Study problems: a minibinder against a DUF4258 domain-containing protein

The target is a DUF4258 domain-containing protein from Candidatus Lindowbacteria bacterium, and the binder is a three-helix minibinder of 69 residues.

Target sequence: MTIIITRNAAMHILKHAVSTQEIRQAERDPVRVIARSRAAFNIVYARTHAGRLLVIVIERRPAGQFLITARDMAPWEKRFYRKKRKTRREDETD
Starting binder sequence: MKEVEGLSRSEVKALVAIAAVGYEYYIEETGNTDPRAFIEWFLKEQLKDYIITEETIDRWTREFLEFLQ

Backbone model:
């Protein structure tokens, strides 16, 4: 999956101190969790190389998957992410 | 402190999309299916630096329910 990052989206996520490099790192997180929301939105829960935990909102469009926003996970999102990662790993190792 | 009315349309849409995931989590963790109780909790968790009024909670509850349709 390749996230399309426009100039405006890159500037927007700087409001949350999130860089495009961190988005690319999160994209490559082998234990990232992708939740499909209503409409054309996907929510990506992933970590950067430094261990920073991000929520990344993506809109599916005909031209691909576009970055809408990204920020640090709230406490409930960290619990959700850790729970889904653990379940996924247990399934894969068996 | 910021006013929630200062969020852009795309910021609102992104939060509502996250709320749809959060609602299932909230029900699983608390057993409470009341969408207004969820939205109050969600806004306080997501918008810590914002002023959250009863009117704001009512408005977001309506928007969220429309999104789920």

The structures here are modelled, and the verdicts come from computed interface predictions, not measured affinities. Whether any of these designs really binds is unknown.

The target's site combines a strand surface with helical residues. The strands offer greasy side chains (F41, I43, V57) beside basic ones (R38, R61, R71). The helices contribute H12 and H16 in one region, and W76, R79, F80 and K83 in another. In the starting model, binder helix 1 does most of the work: A17 and I18 lie against the strands, Y25 meets W76, F80 and R79, and E28 and E29 pair with K83. W41 on helix 2 packs against W76, and F67 on helix 3 covers R38 and A39. Each mutant below is built from the best design so far and compared with it.

1. Problem: V21, on binder helix 1, packs against the target's F80. What's the effect of V21S on binding to the target?
Solution: Negative, by prediction; the starting design stays the best design so far. S21 makes only marginal contact with A35, I43, Y45 and W76, and the packing on F80 is gone. Serine is smaller and more polar than valine, which probably suits this greasy neighbourhood less well.

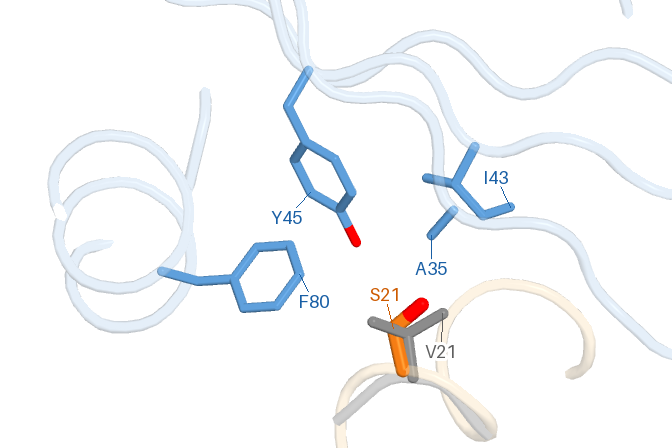
Close-up of V21S, with the old side chain gray, the new one orange, and target residues A35, I43, Y45 and F80 blue. Dashes in these pictures mark polar contacts in a single prediction; a bond that most other predictions lack is treated as absent in the text.

2. Problem: L68, on binder helix 3, uses its backbone to hydrogen-bond with the target's R38. Evaluate how L68E affects this binder compared with the best design so far.
Solution: It probably matches the reference, which is kept. E68 makes the same backbone hydrogen bond to R38. Since that contact doesn't depend on the side chain, exchanging a greasy one for an acid plausibly changes little.

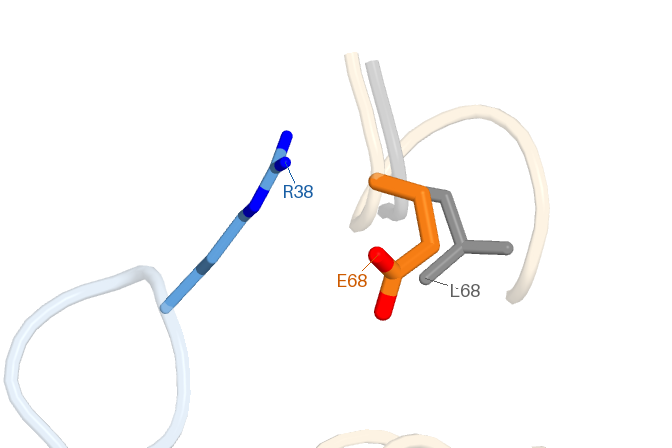
Close-up of L68E beside target residue R38.

3. Problem: E11 packs on the target's H12. A17 packs on F41 and forms a backbone hydrogen bond to S37. F67, on helix 3, covers R38 and A39. Suppose E11M/A17F/F67M were present. Would this binder become a poorer binder of the target?
Solution: Yes, a much poorer one, according to the prediction, so the best design so far is unchanged. The model does not settle on a trustworthy arrangement for this mutant, leaving no new contacts to interpret. With three mutations made together, the fault can't be assigned to any one of them.

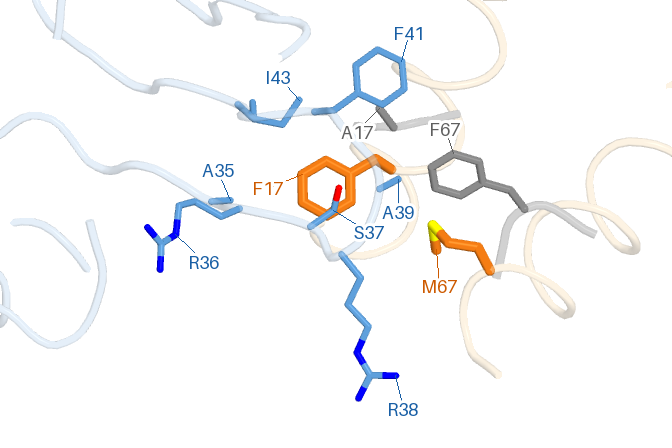
Close-up of A17F and F67M, with target residues A35, R36, S37, R38, A39, F41 and I43.

4. Problem: G22, on binder helix 1, has only slight contact with the target's W76. Is this binder improved by G22I?
Solution: It appears not; predicted binding worsens greatly, and G22 stays. No reliable placement emerges for I22, so its contacts can't be read. Isoleucine is far bulkier than glycine, and one possible explanation is that the helix sits too close to the target here to admit it.

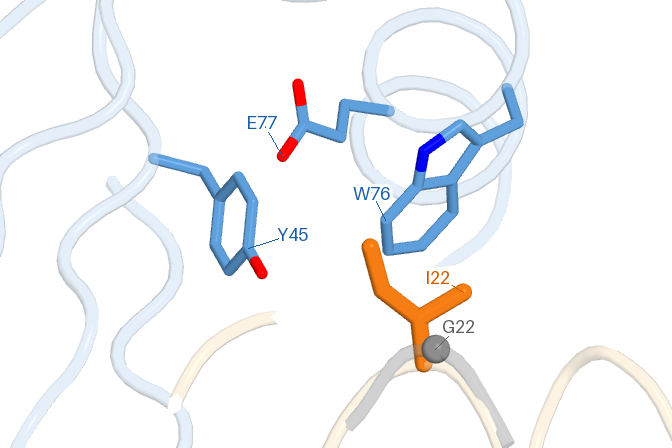
Close-up of G22I, laid onto the earlier design's pose, near target residues Y45, W76 and E77.

5. Problem: E11, near the start of binder helix 1, packs on the target's H12. What's the effect of E11D on binding to the target?
Solution: Positive, and by a large predicted margin; this mutant becomes the best design so far. D11 hydrogen-bonds with H12, H16 and T69. Elsewhere, E28 loses its salt bridge with K83 and Q46 its hydrogen bond to R71. The shorter acid probably fits this polar pocket better, which may outweigh those losses.

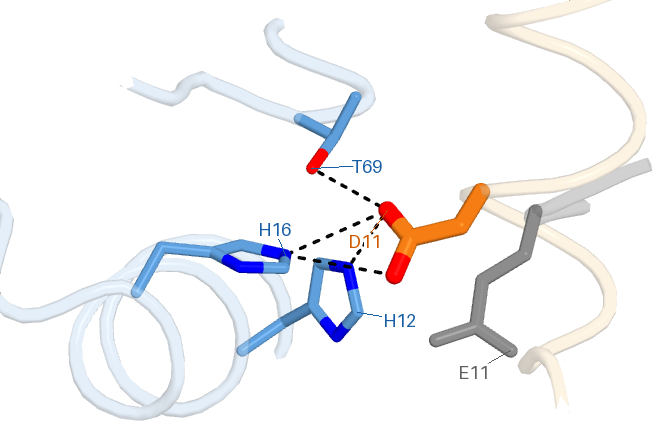
Close-up of E11D with target residues H12, H16 and T69.

6. Problem: In the new reference, S10 packs on the target's H12, D11 hydrogen-bonds with H12, H16 and T69, and L15 lies at the fringe of R71. Evaluate how S10N/D11Y/L15F affects this binder compared with the best design so far.
Solution: It probably underperforms the reference, which is retained. N10 only grazes I68, while Y11 and F15 find no lasting partner on the target. I18 also stops packing on W76. Losing the acid's hydrogen bonds may contribute, but the three mutations can't be separated.

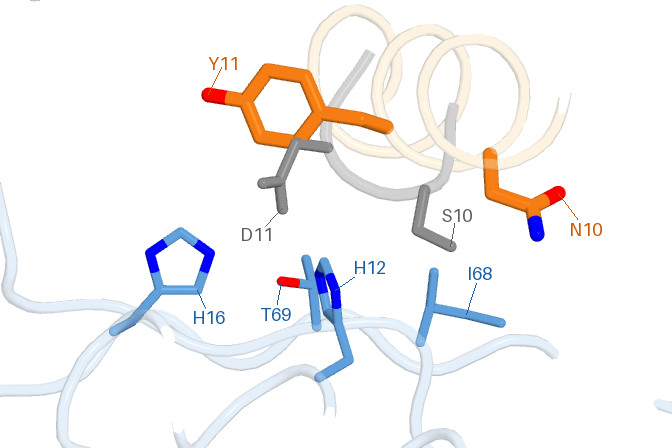
Close-up of S10N and D11Y with target residues H12, H16, I68 and T69.

7. Problem: E45, on binder helix 2, has only light contact with the target's W76. Suppose E45L were present. Would this binder become a poorer binder of the target?
Solution: Yes, a poorer one by prediction, so E45 remains. L45 does pack on W76, as a greasy side chain might be expected to. Yet F42 loses its own packing on W76, and D11 keeps its hydrogen bond to H12 but loses those to H16 and T69. The new contact seems not to repay those losses.

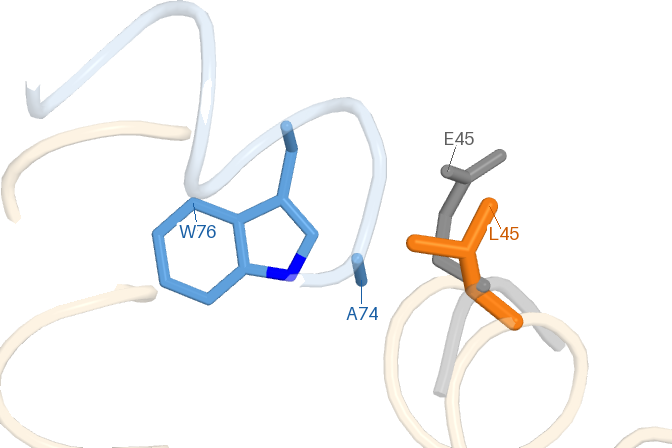
Close-up of E45L with target residues A74 and W76.

8. Problem: D11 hydrogen-bonds with the target's H12, H16 and T69. Y25 packs on W76 and F80 and hydrogen-bonds with R79. F67 covers R38, A39 and F41. Is this binder improved by D11Q/Y25P/F67A?
Solution: It appears not; predicted binding worsens greatly, and the reference stands. Q11 has no stable contact, P25 keeps only F80, and A67 merely brushes R38. F42 also leaves W76. V21 gains packing on Y45, E28 pairs with K83, and E29 shifts from K83 to R79. Losing two aromatic side chains and an acid together is a likely cause, but their shares are unknown.

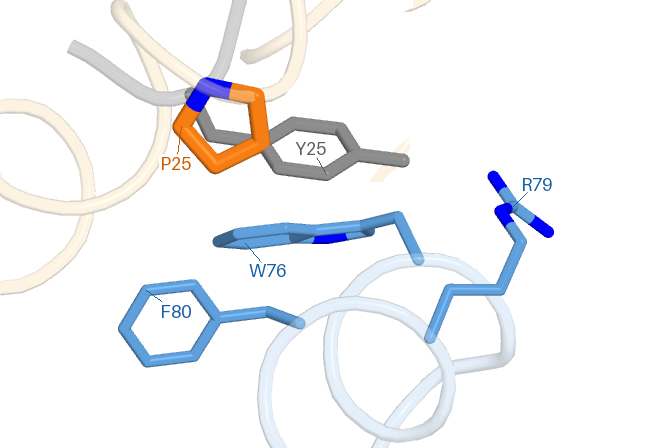
Close-up of Y25P with target residues W76, R79 and F80.

9. Problem: D11 still hydrogen-bonds with the target's H12, H16 and T69. What's the effect of D11I on binding to the target?
Solution: Negative, with a large predicted drop; D11 is kept. I11 packs on H12 but makes none of the hydrogen bonds. E28 regains its salt bridge with K83 and Q46 its hydrogen bond to R71, evidently without compensating. This single mutation suggests that a greasy side chain, unable to hydrogen-bond, is a poor match for the polar group around H12 and H16.

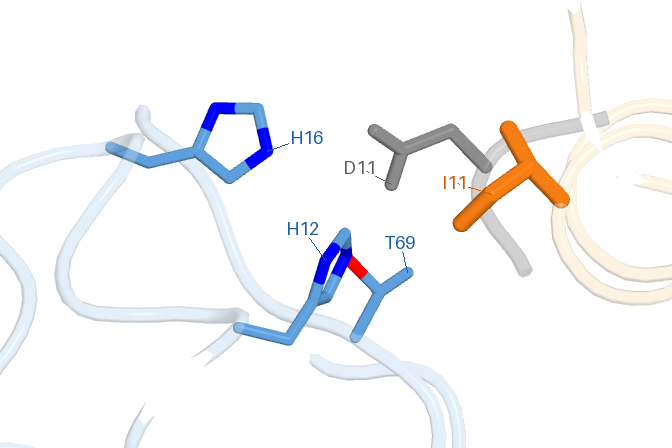
Close-up of D11I with target residues H12, H16 and T69.

10. Problem: A17 packs on the target's F41 and makes a backbone hydrogen bond to S37. F42, on helix 2, packs on W76, and F67 covers R38, A39 and F41. Evaluate how A17I/F42L/F67M affects this binder compared with the best design so far.
Solution: It probably underperforms the reference by a wide margin, and is not adopted. I17 packs on F41, I43 and V57, but the backbone hydrogen bond to S37 is lost. L42 still packs on W76, while M67 hardly reaches R38. Losing F67's broad aromatic cover may matter, though the combination hides each mutation's share.

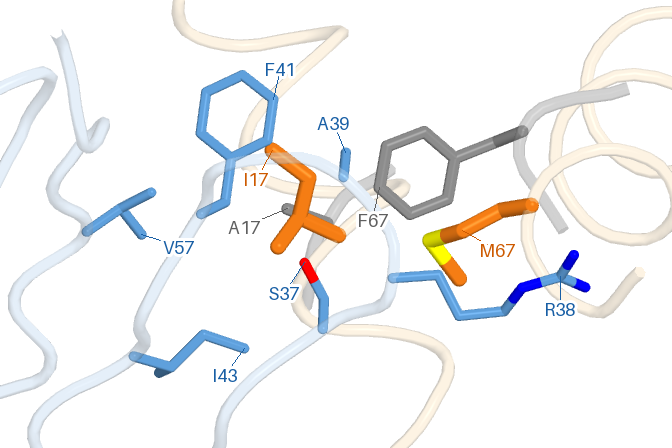
Close-up of A17I and F67M with target residues S37, R38, A39, F41, I43 and V57.

11. Problem: K13, on binder helix 1, packs on the target's F41. Suppose K13R were present. Would this binder become a poorer binder of the target?
Solution: No, about as good as before, the prediction says; K13 is kept. R13 still packs on F41 and adds a salt bridge with E59, while Q46 hydrogen-bonds with R71. Both side chains are long and positively charged, which may be why they appear interchangeable here.

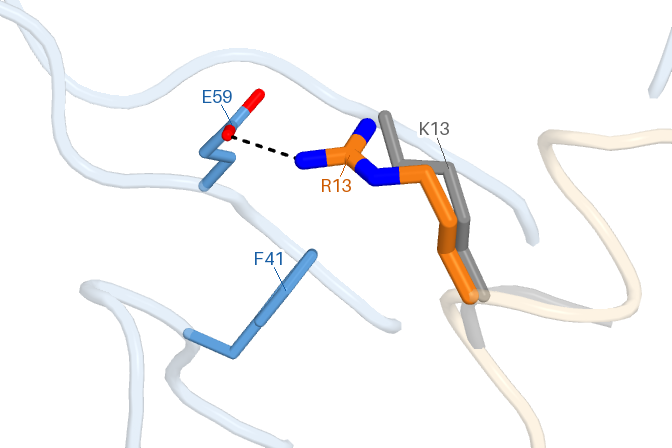
Close-up of K13R with target residues F41 and E59.

12. Problem: G6, in a binder loop, has no stable contact with the target. A20, on helix 1, only grazes S37. L68 makes its backbone hydrogen bond to R38. Is this binder improved by G6D/A20P/L68M?
Solution: It appears so, on prediction, and this mutant becomes the best design so far. D6 still touches nothing steadily. P20 packs on R38, and so does M68, which keeps its backbone bond. K13 now pairs with E59 and packs on I68, though it also sits near the like-charged R61. Added packing around R38 may help, but no single mutation can take the credit.

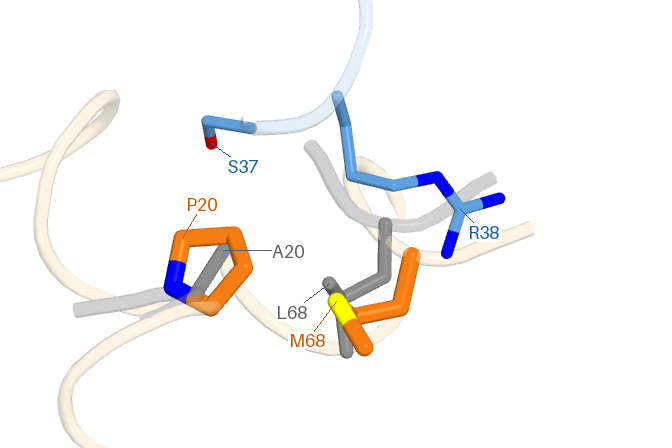
Close-up of A20P and L68M with target residues S37 and R38.

13. Problem: P20, now part of the reference, packs on the target's R38. What's the effect of P20Y on binding to the target?
Solution: Negative, by prediction; P20 stays. Y20 packs on both S37 and R38, and F67 and Q69 gain backbone hydrogen bonds to R38. However, K13 loses its salt bridge with E59 and its packing on I68, along with its closeness to R61. The larger tyrosine may shift the helix's neighbours enough to cost more than it adds.

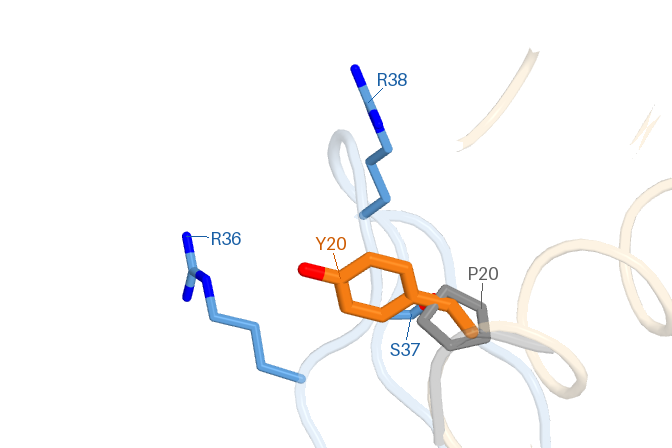
Close-up of P20Y with target residues R36, S37 and R38.

14. Problem: A17 packs on the target's F41, with its backbone hydrogen-bonded to S37. Evaluate how A17Y affects this binder compared with the best design so far.
Solution: It probably underperforms the reference by a wide margin, so A17 remains. Y17 keeps both of the old contacts, but K13 loses its salt bridge with E59 and its closeness to R61, and F67 no longer packs on A39. A likely reason is bulk: tyrosine is much larger than alanine and may crowd a tight spot.

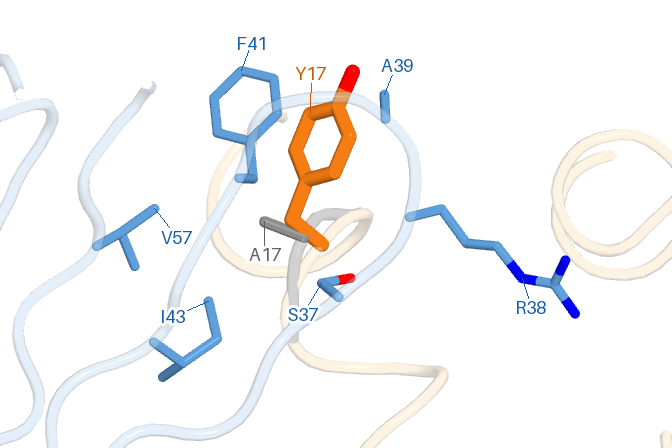
Close-up of A17Y with target residues S37, R38, A39, F41, I43 and V57.

15. Problem: In the current reference, D11 hydrogen-bonds with the target's H12 and H16. Suppose D11E were present. Would this binder become a poorer binder of the target?
Solution: Yes, a poorer one by prediction, and D11 is kept. E11 only skims H16, and F42 loses its packing on W76. The charge is the same, so the longer side chain is the probable culprit.

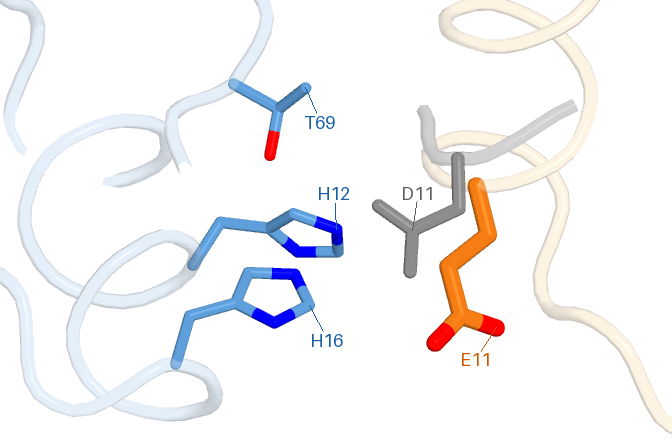
Close-up of D11E with target residues H12, H16 and T69.

16. Problem: A14, on binder helix 1, packs on the target's V57. Is this binder improved by A14G?
Solution: It appears so, on prediction, and the mutant replaces the reference. G14 touches V57, I68 and T69 only lightly, while Q46 gains a hydrogen bond to E77. The contacts near position 14 do not explain the gain; glycine's smaller size may ease the fit.

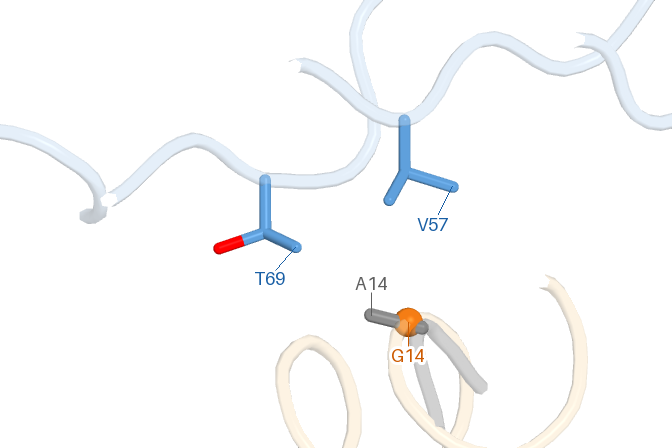
Close-up of A14G with target residues V57 and T69.

The last mutant is the overall best. It carries G6D, E11D, A14G, A20P and L68M, and is predicted to be far better than the starting design.

Final binder sequence: MKEVEDLSRSDVKGLVAIAPVGYEYYIEETGNTDPRAFIEWFLKEQLKDYIITEETIDRWTREFLEFMQ

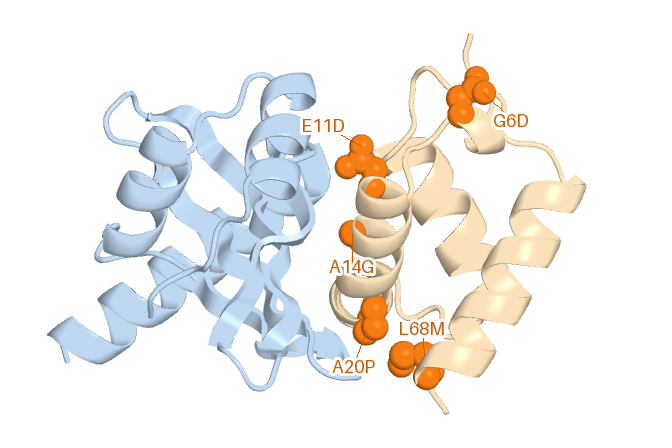
The whole final complex, with the target pale blue, the binder pale orange, and the side chains that differ from the start shown as orange spheres.

What does this target want from a binder? The predictions favor a short acid at position 11, facing H12, H16 and T69. Glutamate and isoleucine each do worse there alone, and tyrosine and glutamine appear only in losing combinations.

Along the rest of helix 1, they favor small residues where the helix meets the strands: glycine at 14 and 22, and alanine at 17. Tyrosine at 17 fails alone; phenylalanine and isoleucine fail there in combinations. Position 13 suits a long, positively charged side chain, and position 21 a greasy one rather than serine. At 20, proline is preferred to tyrosine, but its advantage over alanine was seen only alongside other mutations.

Aromatic residues at 25, 42 and 67 cover W76, F80 and the R38 to F41 stretch. Keeping them looks prudent, although their replacements were tried only in groups. I18 and W41, which also pack on W76, and E29, which pairs with K83, were never changed. At 45, glutamate is favored over leucine. Position 68 contacts R38 through its backbone and tolerates leucine or glutamate equally; methionine's own contribution is unknown.

What to avoid, then, is bulk at 17 and 22, greasy or longer side chains at 11, and judging a mutation by its new contact alone. Several mutants gain local packing yet are predicted to bind less well.